The target was a bacterial DUF4373 domain-containing protein, or possibly one domain of it. Its binding site consisted of a strand near the N-terminus and the neighbouring helices, which together formed a hydrophobic surface with a charged rim.

Target sequence: MANSRYVRLDLDWRDDPKTMLLEERHGRGSLADWVSVMCLMAEFGGSFSMDDTGTVLRVRKALGKSAALCQKMFGQLAECGLIDPEAWQRSKLVTSRRAMADAERVAKRRRYAADASAAAAAKRREGAAGECREGSDGTP

Starting design, an 88-residue minibinder: SEEEFEEKLQYLLDVLRNSKKLGLSEELTDEIFKALKKAYKKNKKKKKKGKDPPESYVVEVKNRNGATIVIEMDLEDKNFVLYVALPR

The predicted pose of the binder on its target:
């Protein structure tokens, strides 16, 4: 079960061409950094901006990196296509199609669970109003 | 294969150990590896007996930084899912 703070890594993660390119160009340590960036995108609902001061403070703390090192790292990720290069260059936005799709998937699960809970509560209220029920212990 | 599963698992865990913020120790990494290897073998045994194995196997560990690492393995196709959250 996934929640919005967690990142999914499949066993075949390395076989993704963009991931292979990152390791080839910038080393295995850059893959570890990429995992941390994915976690941050999930935490922020799919994207975050390095133009927002509060976000920058959270990101620098989470990565343990100076602002300059963060800029370099995000540039490397954009160069490899792991984050959207136009969003990064134009707006300092760290995002990817996968991060946004994962965030939408989590949001959909939350809406479905909320709808199911609301439907169950509504059914209990109808039952309490005497829908010709036995109504003894009130359990369905 | 079991050898292919172990190779891919070891690689991913090695990558994760490069992250200081995830805080994976050698001891914790060995525990995770052994647990997932055991889960993989158990799943293969259940399939040979014609039983329906669970869709996933979940291991939850806390690293030394207070972050929660949840590891879920999809037992049908040898993929595993690492759910990682950074400390607040």
């Amino acid at each position: 079960m996934a929640n919005s703070r967690y990142v999914r890594l499949d066993l075949d993660w390395r076989d993704d061409p963009k991931t292979m390119l990152l390791e080839e160009r910038h080393g295995r340590g850059s893959l570890a950094d990429w995992v941390s960036v994915m976690c941050l995108m999930a935490e922020f609902g799919g994207s975050f901006s390095m133009d927002d001061t509060g976000t920058v403070l959270r990101v620098r703390k989470a990565l343990g990196k100076s602002a300059a090192l963060c800029q370099k790292m995000f540039g490397q990720l954009a160069e490899c296509g792991l984050i959207d290069p136009e969003a990064w260059q134009r707006s300092k936005l760290v995002t990817s199609r996968r991060a946004m799709a994962d965030a939408e998937r989590v949001a959909k699960r939350r809406r479905y669970a909320a709808d199911a809970s609301a439907a169950a509560a509504a059914k209990r209220r109808e039952g309490a109003a005497g829908e010709c029920r036995e109504g003894s212990d009130g359990t369905p | 294969s079991e050898e292919e599963f172990e190779e891919k698992l070891q690689y991913l865990l090695d990558v994760l150990r490069n992250s200081k913020k995830l805080g994976l120790s050698e001891e914790l990494t060995d525990e995770i590896f052994k647990a997932l290897k055991k889960a993989y073998k158990k799943n293969k045994k259940k399939k040979k007996k014609g039983k329906d194995p669970p869709e996933s196997y979940v291991v939850e560990v806390k690293n030394r930084n207070g972050a929660t690492i949840v590891i879920e393995m999809d037992l049908e196709d040898k993929n595993f899912v690492l759910y990682v959250a950074l400390p607040r």

The structures and binding effects described here may be plausible, but all were computed rather than measured.

At the start, the binder's first helix lay against target Leu9, Leu11, Trp13, Leu31 and Val35. Its third strand ran beside the target's strand, and the loops after that helix and that strand reached the target's helices. Each mutant was made from the best design so far and compared with it.

The first mutant had arginine in place of Lys21 and lysine in place of Leu22, in the loop after the binder's first helix. Lys21 had rested on target Ala62, and Leu22 had grazed target Val35. In a word, the prediction was worse, and by a wide margin. The mutant could not be placed reliably on the target. Arginine preserved the charge at position 21, so charging the hydrophobic position 22 seemed the likelier cause. Neither replacement was kept.

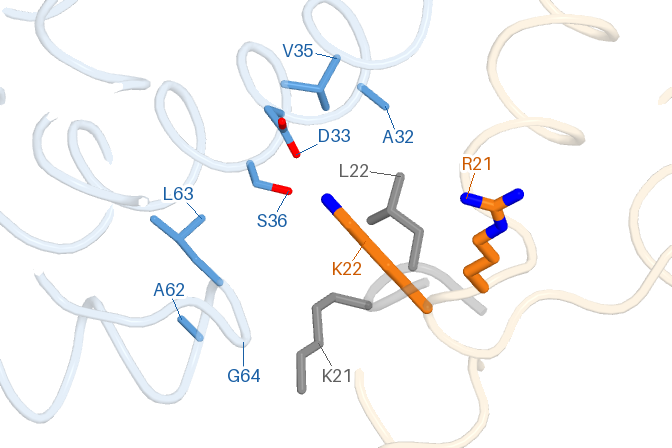
Arginine in place of Lys21 and lysine in place of Leu22, overlaid on the earlier pose, with old side chains gray, new ones orange and target residues, including Val35, Ser36 and Ala62, blue. The close-ups each come from a single predicted structure, whose polar contacts are dashed; some don't hold up in repeat predictions, and the text doesn't count them.

In the binder's first helix, arginine went in place of Leu16 and aspartate in place of Asn18. Leu16 had packed against target Val35, while Asn18 had only brushed target Arg28 and Ala32. For predicted binding, the pair was very harmful, and it was dropped. No dependable pose emerged, perhaps because arginine brought a charge into nonpolar surroundings.

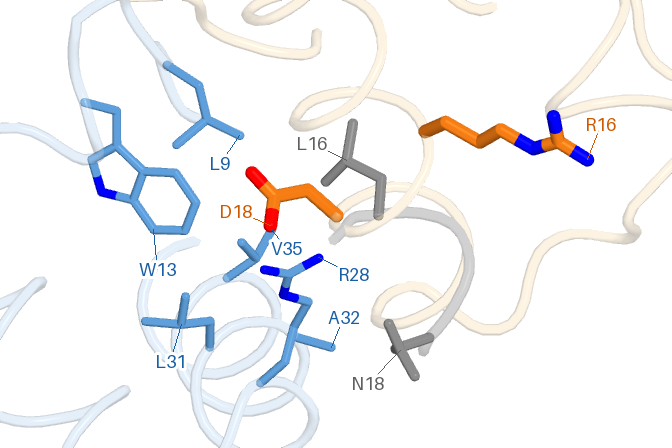
Arginine in place of Leu16 and aspartate in place of Asn18, overlaid on the earlier pose near target Arg28, Ala32 and Val35.

Arginine in place of Leu16 was then combined with isoleucine in place of Pro87, a residue in the binder's tail whose backbone had hydrogen-bonded to target Arg58. This mutant was classed as strongly lowering predicted affinity and was discarded. Its position on the target was uncertain. The arginine shared with the previous mutant was the natural suspect, although it was never tested alone.

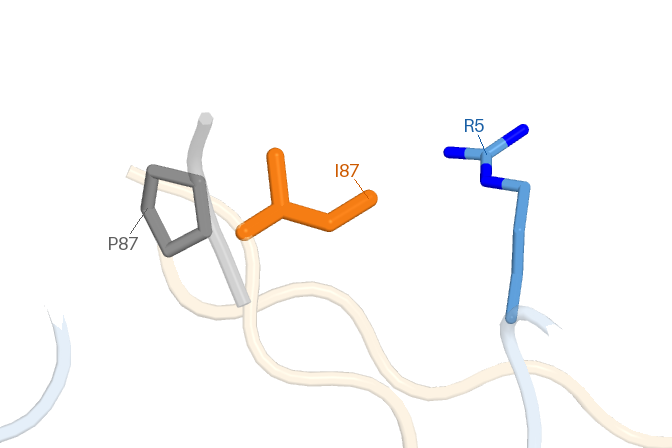
Isoleucine in place of Pro87, shown with target Arg5.

The next mutant carried arginine in place of Leu22 and tryptophan in place of Leu86. Leu22 had skimmed target Val35, while Leu86, in the tail, had lain against target Cys39 and Leu40 and made a backbone hydrogen bond to target Arg5. Following these replacements, the binder was expected to bind less tightly, so the starting design stayed. With no trustworthy pose, either the new charge or the bulky ring could have been responsible.

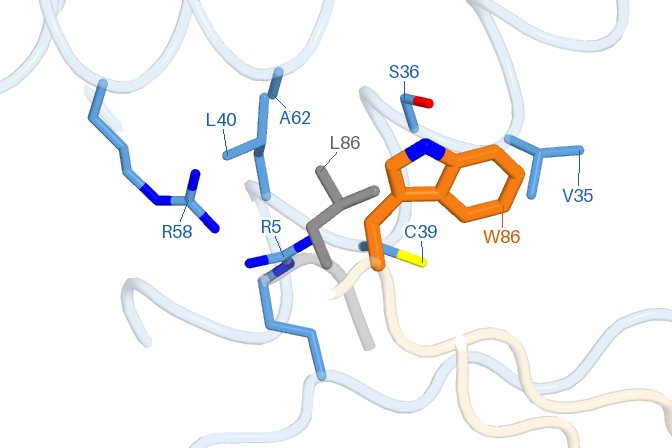
Tryptophan in place of Leu86, shown with target Arg5, Cys39 and Leu40.

Alanine in place of Leu12, in the binder's helix, came with phenylalanine in place of Tyr83, in its third strand. Leu12 had touched target Leu9 and Trp13, and Tyr83 had touched target Ala2, Tyr6 and Arg8. The predicted effect could be summed up as neutral, and the pair was not adopted. Ala12 made only faint contact, but Phe83 still lay on target Tyr6 and Arg8. New contacts elsewhere, including binder Tyr11 against target Trp13, may have offset the smaller side chain.

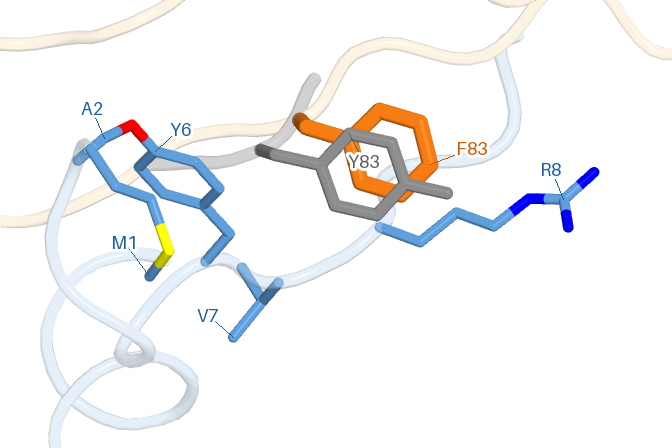
Phenylalanine in place of Tyr83, shown with target Ala2, Tyr6 and Arg8.

Glutamine in place of Leu9 and tryptophan in place of Phe80 changed the binder around target Leu11, which Leu9 had brushed from the helix and Phe80 had pressed against from the third strand. For modelled binding, the combination was harmful, and it was set aside. No clear bound arrangement was found. A polar amide and a larger ring may have made a poorer seat for the target's leucine.

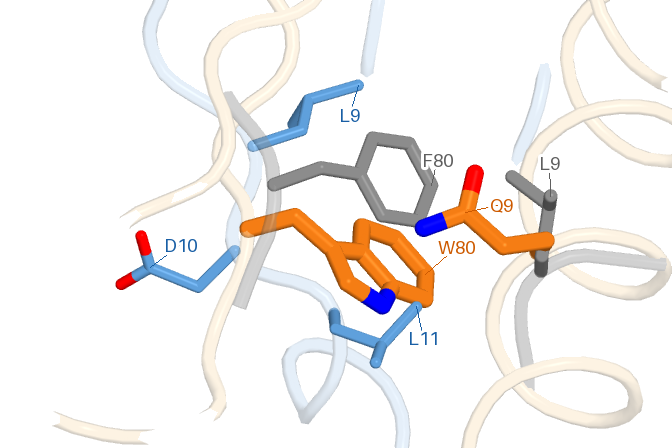
Tryptophan in place of Phe80 and glutamine in place of Leu9, overlaid on the earlier pose near target Leu9, Asp10 and Leu11.

Another mutant had isoleucine in place of Glu72 and methionine in place of Phe80. Glu72, in the binder's second strand, had hydrogen-bonded to the backbone of target Met1, and Phe80 had covered target Leu11. The mutant was rated as roughly preserving predicted affinity and was not carried forward. Ile72 had no stable contact, while Met80 packed against target Leu11 and paired with its backbone. Binder Leu12 and Leu16 lost their packing on target Leu9 and Val35, respectively. An aromatic ring therefore seemed dispensable at position 80.

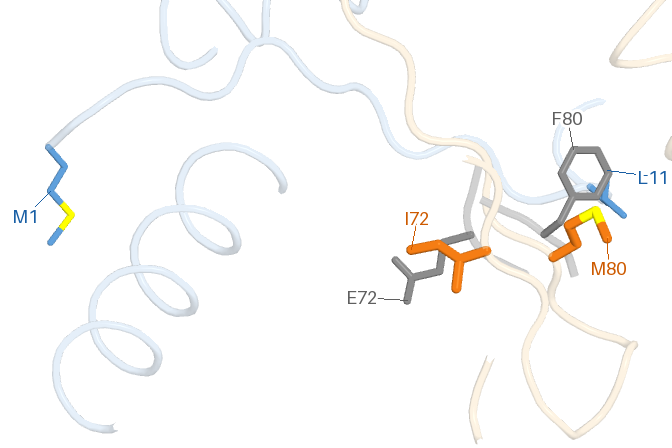
Methionine in place of Phe80 and isoleucine in place of Glu72, shown with target Met1 and Leu11.

Back in the binder's helix, alanine went in place of Val15 and methionine in place of Leu16. Val15 had nestled among target Trp13, Arg28 and Leu31, with Leu16 against target Val35. After these replacements, much weaker binding was expected, and both were dropped. The pose was unresolved. Both new residues were nonpolar, which suggested that size and shape mattered here as well as hydrophobicity.

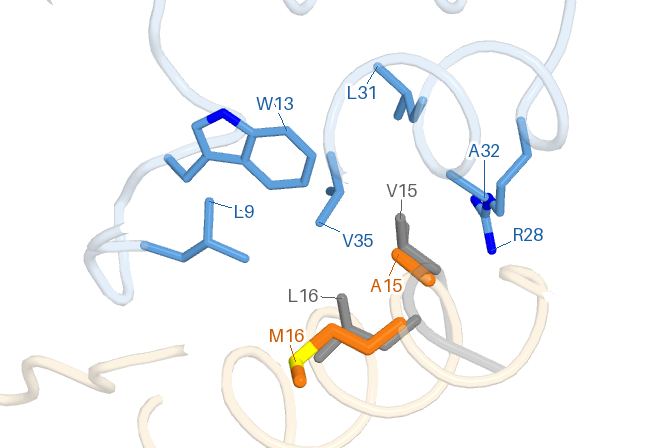
Alanine in place of Val15 and methionine in place of Leu16, overlaid on the earlier pose near target Trp13, Leu31 and Val35.

Glutamine in place of Leu16, the binder's contact with target Val35, was paired with threonine in place of Asn79, a third-strand residue that had just reached target Leu11. In short, the prediction was far worse, and the starting design remained. There was no reliable pose to inspect. Every mutant lacking Leu16 had fared badly, yet its Val35 contact had earlier lapsed without net cost, so this leucine may also have supported the binder's own fold.

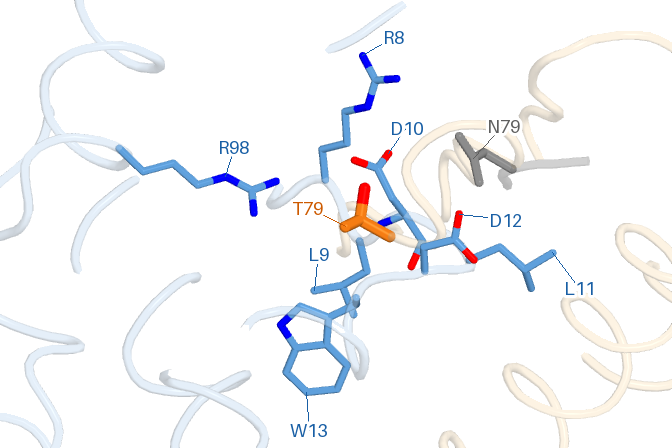
Threonine in place of Asn79, overlaid on the earlier pose near target Asp10, Leu11 and Asp12.

Arginine in place of Glu72 came with methionine in place of Leu86. Glu72 had bonded to the backbone of target Met1, and Leu86 had contacted target Arg5, Cys39 and Leu40. For predicted binding, the pair was highly beneficial, and this mutant became the best design so far. Arg72 held no steady contact, Met86 lay against target Arg5, and the whole binder shifted. Binder Ser19 now packed against target Val35, and both Ser19 and the backbone of binder Lys20 hydrogen-bonded to target Ser36, while binder Lys21 left target Ala62. The gain may have come from this reseated loop, but it could not be assigned to either replacement.

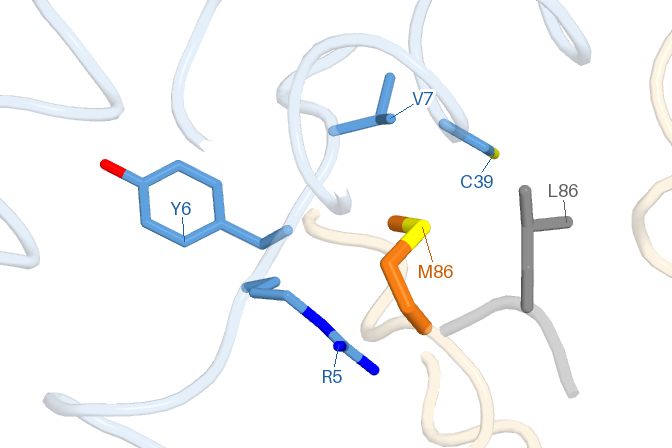
Methionine in place of Leu86, with the old binder overlaid on the new pose near target Arg5, Tyr6 and Cys39.

On that background, the binder's third strand received isoleucine in place of Val81 and phenylalanine in place of Tyr83. Val81 had lightly touched target Arg8 and Leu9, and Tyr83 had leaned on target Tyr6. The mutant was classed as sharply lowering computed affinity and was discarded. Local contacts changed little, but binder Lys20 and Lys21 lost their packing on target Leu63 and Leu40, and binder Arg88 came near target Arg5 and Arg58. A looser loop and repulsion between like charges may explain the cost of such conservative replacements.

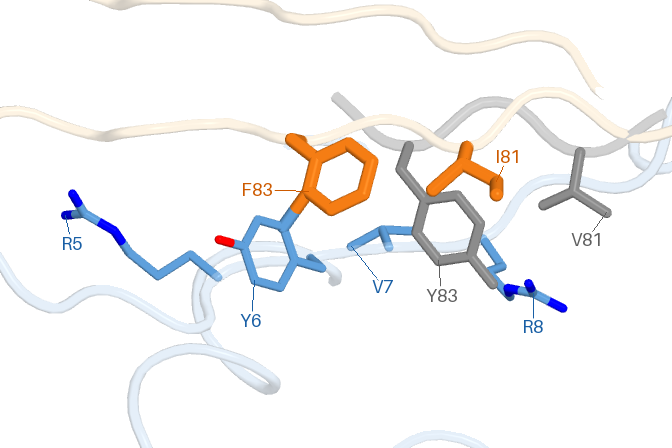
Phenylalanine in place of Tyr83 and isoleucine in place of Val81, with the old binder overlaid on the new pose near target Tyr6, Val7 and Arg8.

The next mutant had asparagine in place of Lys8 and isoleucine in place of Ala85. In the binder's helix, Lys8 had touched target Leu11 and formed a salt bridge with target Asp12; in its third strand, Ala85 had grazed target Met1. Following these replacements, the binder was predicted to bind more tightly, and both were kept. Asn8 stayed on Leu11 and hydrogen-bonded to target Arg14, while Ile85 brushed target Ser4, Arg5 and Tyr6. Binder Glu7 gained a salt bridge to Arg14, and binder Tyr11 and Leu12 gained packing on target Trp13 and Leu11, suggesting a better-seated helix. Isoleucine's preference for strands may also have helped.

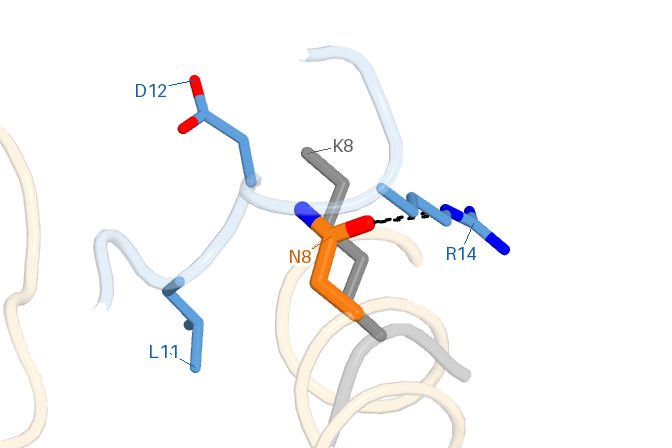
Asparagine in place of Lys8, shown with target Leu11, Asp12 and Arg14.

Lysine in place of Leu22 and glutamate in place of Met86 altered binder residues that by now both touched target Cys39. Met86 had also paired with the backbone of target Arg5 and packed against target Arg5, Tyr6 and Glu43. The predicted result, put briefly, was much worse, and neither replacement was retained. No convincing pose was obtained. Burying charges near Cys39 was probably costly, and Glu43 may have repelled the new glutamate.

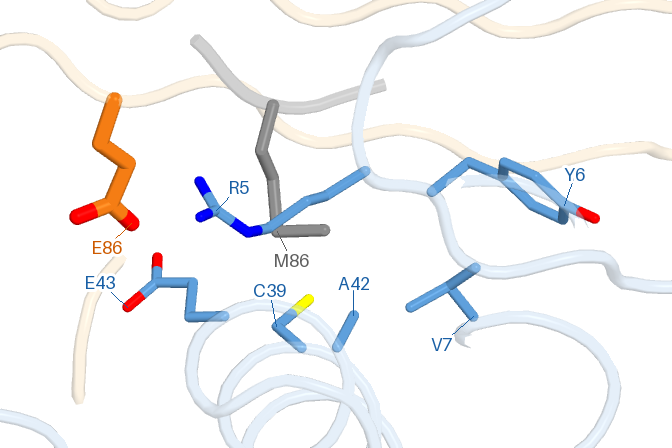
Glutamate in place of Met86, overlaid on the earlier pose near target Arg5, Cys39 and Glu43.

In the binder's third strand, serine went in place of Leu82 and arginine in place of Tyr83. Leu82 had paired backbone to backbone with target Leu9, while Tyr83 had lain on target Tyr6 and Arg8 and hydrogen-bonded to the latter. For computed binding, this was very damaging, and the mutant was dropped. Its placement was uncertain. Serine may have weakened the strand's hydrophobic support, and arginine would have faced the like charge of Arg8.

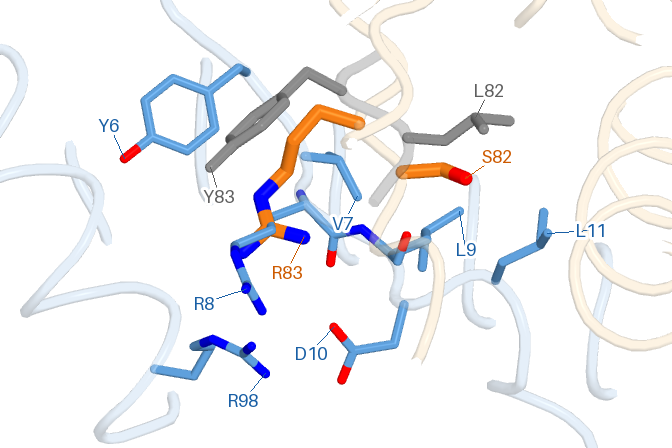
Arginine in place of Tyr83 and serine in place of Leu82, overlaid on the earlier pose near target Tyr6, Arg8 and Leu9.

Lysine in place of Glu7 was combined with proline in place of Ser19. Glu7 had formed the binder's salt bridge to target Arg14, and Ser19 had contacted target Val35 and Ser36. The mutant was rated as greatly reducing predicted affinity and was not kept. It had no well-defined pose. Lysine could have repelled Arg14, while proline, which cannot donate a hydrogen bond, could have distorted the loop.

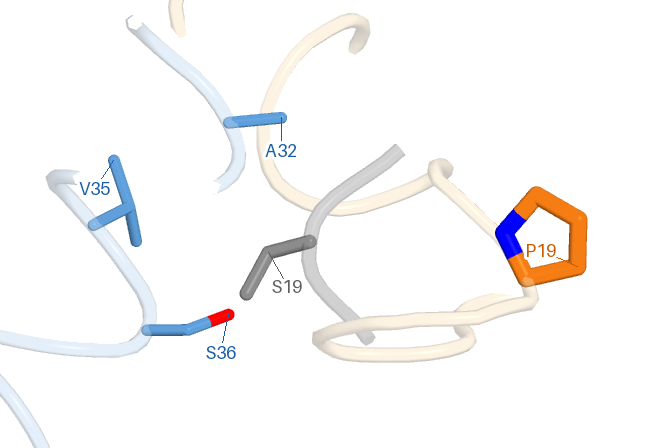
Proline in place of Ser19, overlaid on the earlier pose near target Ala32, Val35 and Ser36.

Glutamate in place of Leu12 came with glycine in place of Ser19. Binder Leu12 had sat among target Leu9, Leu11 and Trp13, and Ser19 against target Val35 and Ser36. With these replacements, the binder was expected to hold far less tightly, so the best design so far stood. No pose could be trusted. Since alanine had earlier been tolerated at position 12, a buried charge seemed a likelier problem than the loss of leucine, though glycine may also have loosened the loop.

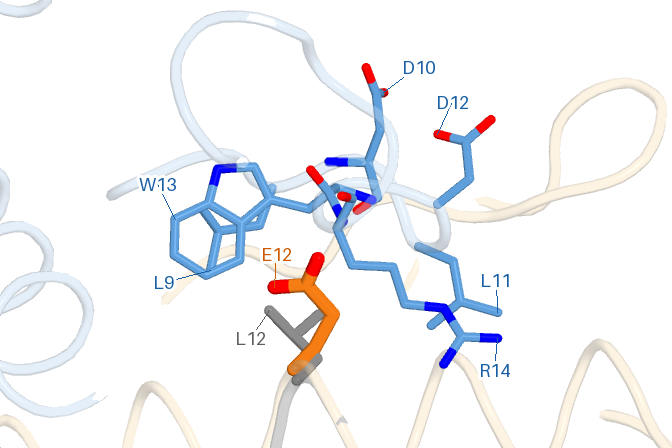
Glutamate in place of Leu12, overlaid on the earlier pose near target Leu9, Leu11 and Trp13.

Another mutant carried phenylalanine in place of Leu9 and lysine in place of Leu82. Binder Leu9 had packed against target Leu11, and Leu82 had paired with the backbone of target Leu9. Summed up, the prediction was far worse, and the pair was discarded. Both contacts survived, but target Arg8 lost its salt bridge with binder Glu76 and its hydrogen bond with binder Tyr83. New contacts from binder Asp14 to target Arg28 and binder Ile85 to target Tyr6 apparently did not compensate. The added positive charge may have unsettled the network around Arg8.

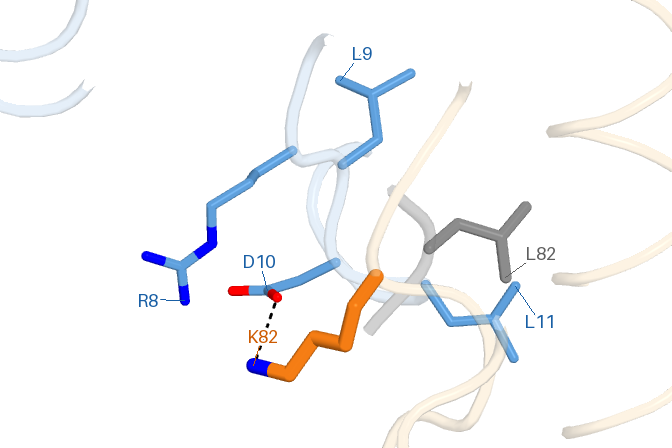
Lysine in place of Leu82, shown with target Arg8, Leu9, Asp10 and Leu11.

Serine in place of Glu7 was paired with tyrosine in place of Lys21. Binder Glu7 had formed a salt bridge with target Arg14. Lys21 had formed another with target Glu43, while lying across target Ser36, Cys39 and Leu40. For predicted binding, the pair was beneficial, and it gave the new best design so far. Ser7 hydrogen-bonded to Arg14 and Tyr21 to Glu43, and Tyr21 retained the lysine's packing and its backbone bond to Ser36. The ring may have covered this patch better than a flexible lysine, although the contacts did not show which replacement mattered.

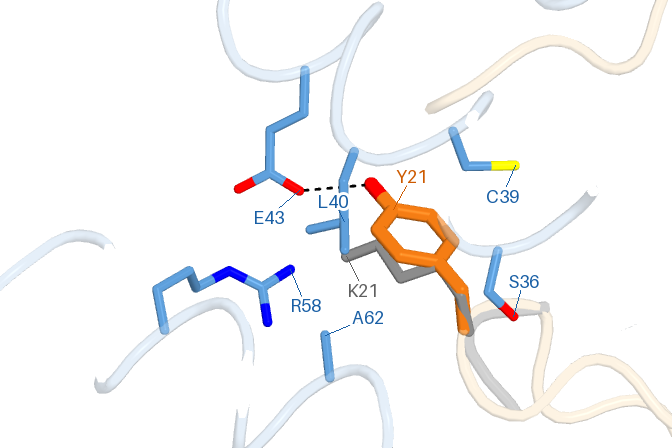
Tyrosine in place of Lys21, shown with target Ser36, Cys39, Leu40 and Glu43.

Phenylalanine in place of Tyr83 was then tried with threonine in place of Met86. Binder Tyr83 had packed against target Tyr6 and Arg8 and hydrogen-bonded to Arg8, while Met86 had touched target Arg5, Tyr6, Cys39 and Ala42. The mutant was classed as lowering predicted affinity and was not adopted. The pose shifted, Phe83 kept only Tyr6, Thr86 had no lasting contact, and binder Leu22 came off Cys39. The missing tyrosine hydroxyl and threonine's shorter reach could both have contributed.

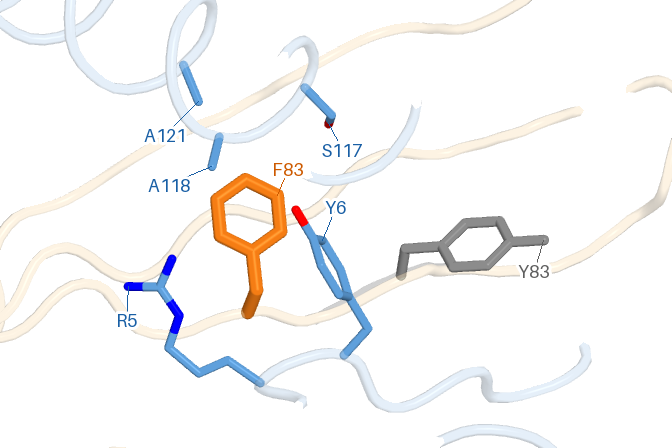
Phenylalanine in place of Tyr83, with the old binder overlaid on the new pose near target Arg5 and Tyr6.

The best design overall had serine in place of Glu7, asparagine in place of Lys8, tyrosine in place of Lys21, arginine in place of Glu72, isoleucine in place of Ala85 and methionine in place of Leu86. It was predicted to bind far better than the starting design, and its interface was modelled with confidence.

Final sequence: SEEEFESNLQYLLDVLRNSKYLGLSEELTDEIFKALKKAYKKNKKKKKKGKDPPESYVVEVKNRNGATIVIRMDLEDKNFVLYVIMPR

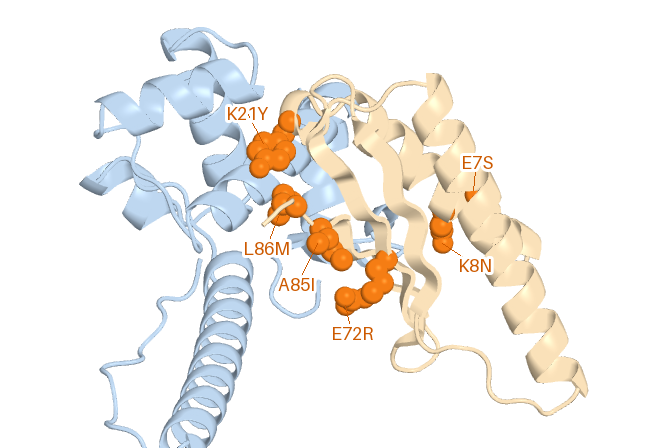
The final complex, with the target pale blue, the binder pale orange and side chains that differ from the start as orange spheres.

The predictions favored a binder that covered target Leu9, Leu11, Trp13, Leu31 and Val35 with a hydrophobic helix face, here Phe5, Leu9, Tyr11, Leu12, Val15 and Leu16. Small polar residues at binder positions 7 and 8 suited the edge by target Arg14. Alongside, binder Phe80, Leu82 and Val84 paired with the backbone of target Leu11, Leu9 and Val7, while binder Glu76 and Tyr83 held target Arg8. The favored loop placed serine at 19 against target Val35 and Ser36, tyrosine at 21 across target Cys39 and Leu40 toward Glu43, and leucine at 22 on Cys39. In the tail, a long, flexible, nonpolar methionine at 86 spanned the gap from target Arg5 to Cys39.

Because replacements came in pairs, the lessons for single positions remained inferences. The predictions disfavored mutants with a charge at binder position 12, 16, 22, 82, 83 or 86, with proline or glycine at 19, with tryptophan at 80 or 86, or with Val15 or Leu16 replaced. Tyrosine was safer than phenylalanine at 83 once the pose had shifted. Salt bridges at the rim could give way to hydrogen bonds, provided the hydrophobic packing and strand pairing stayed intact.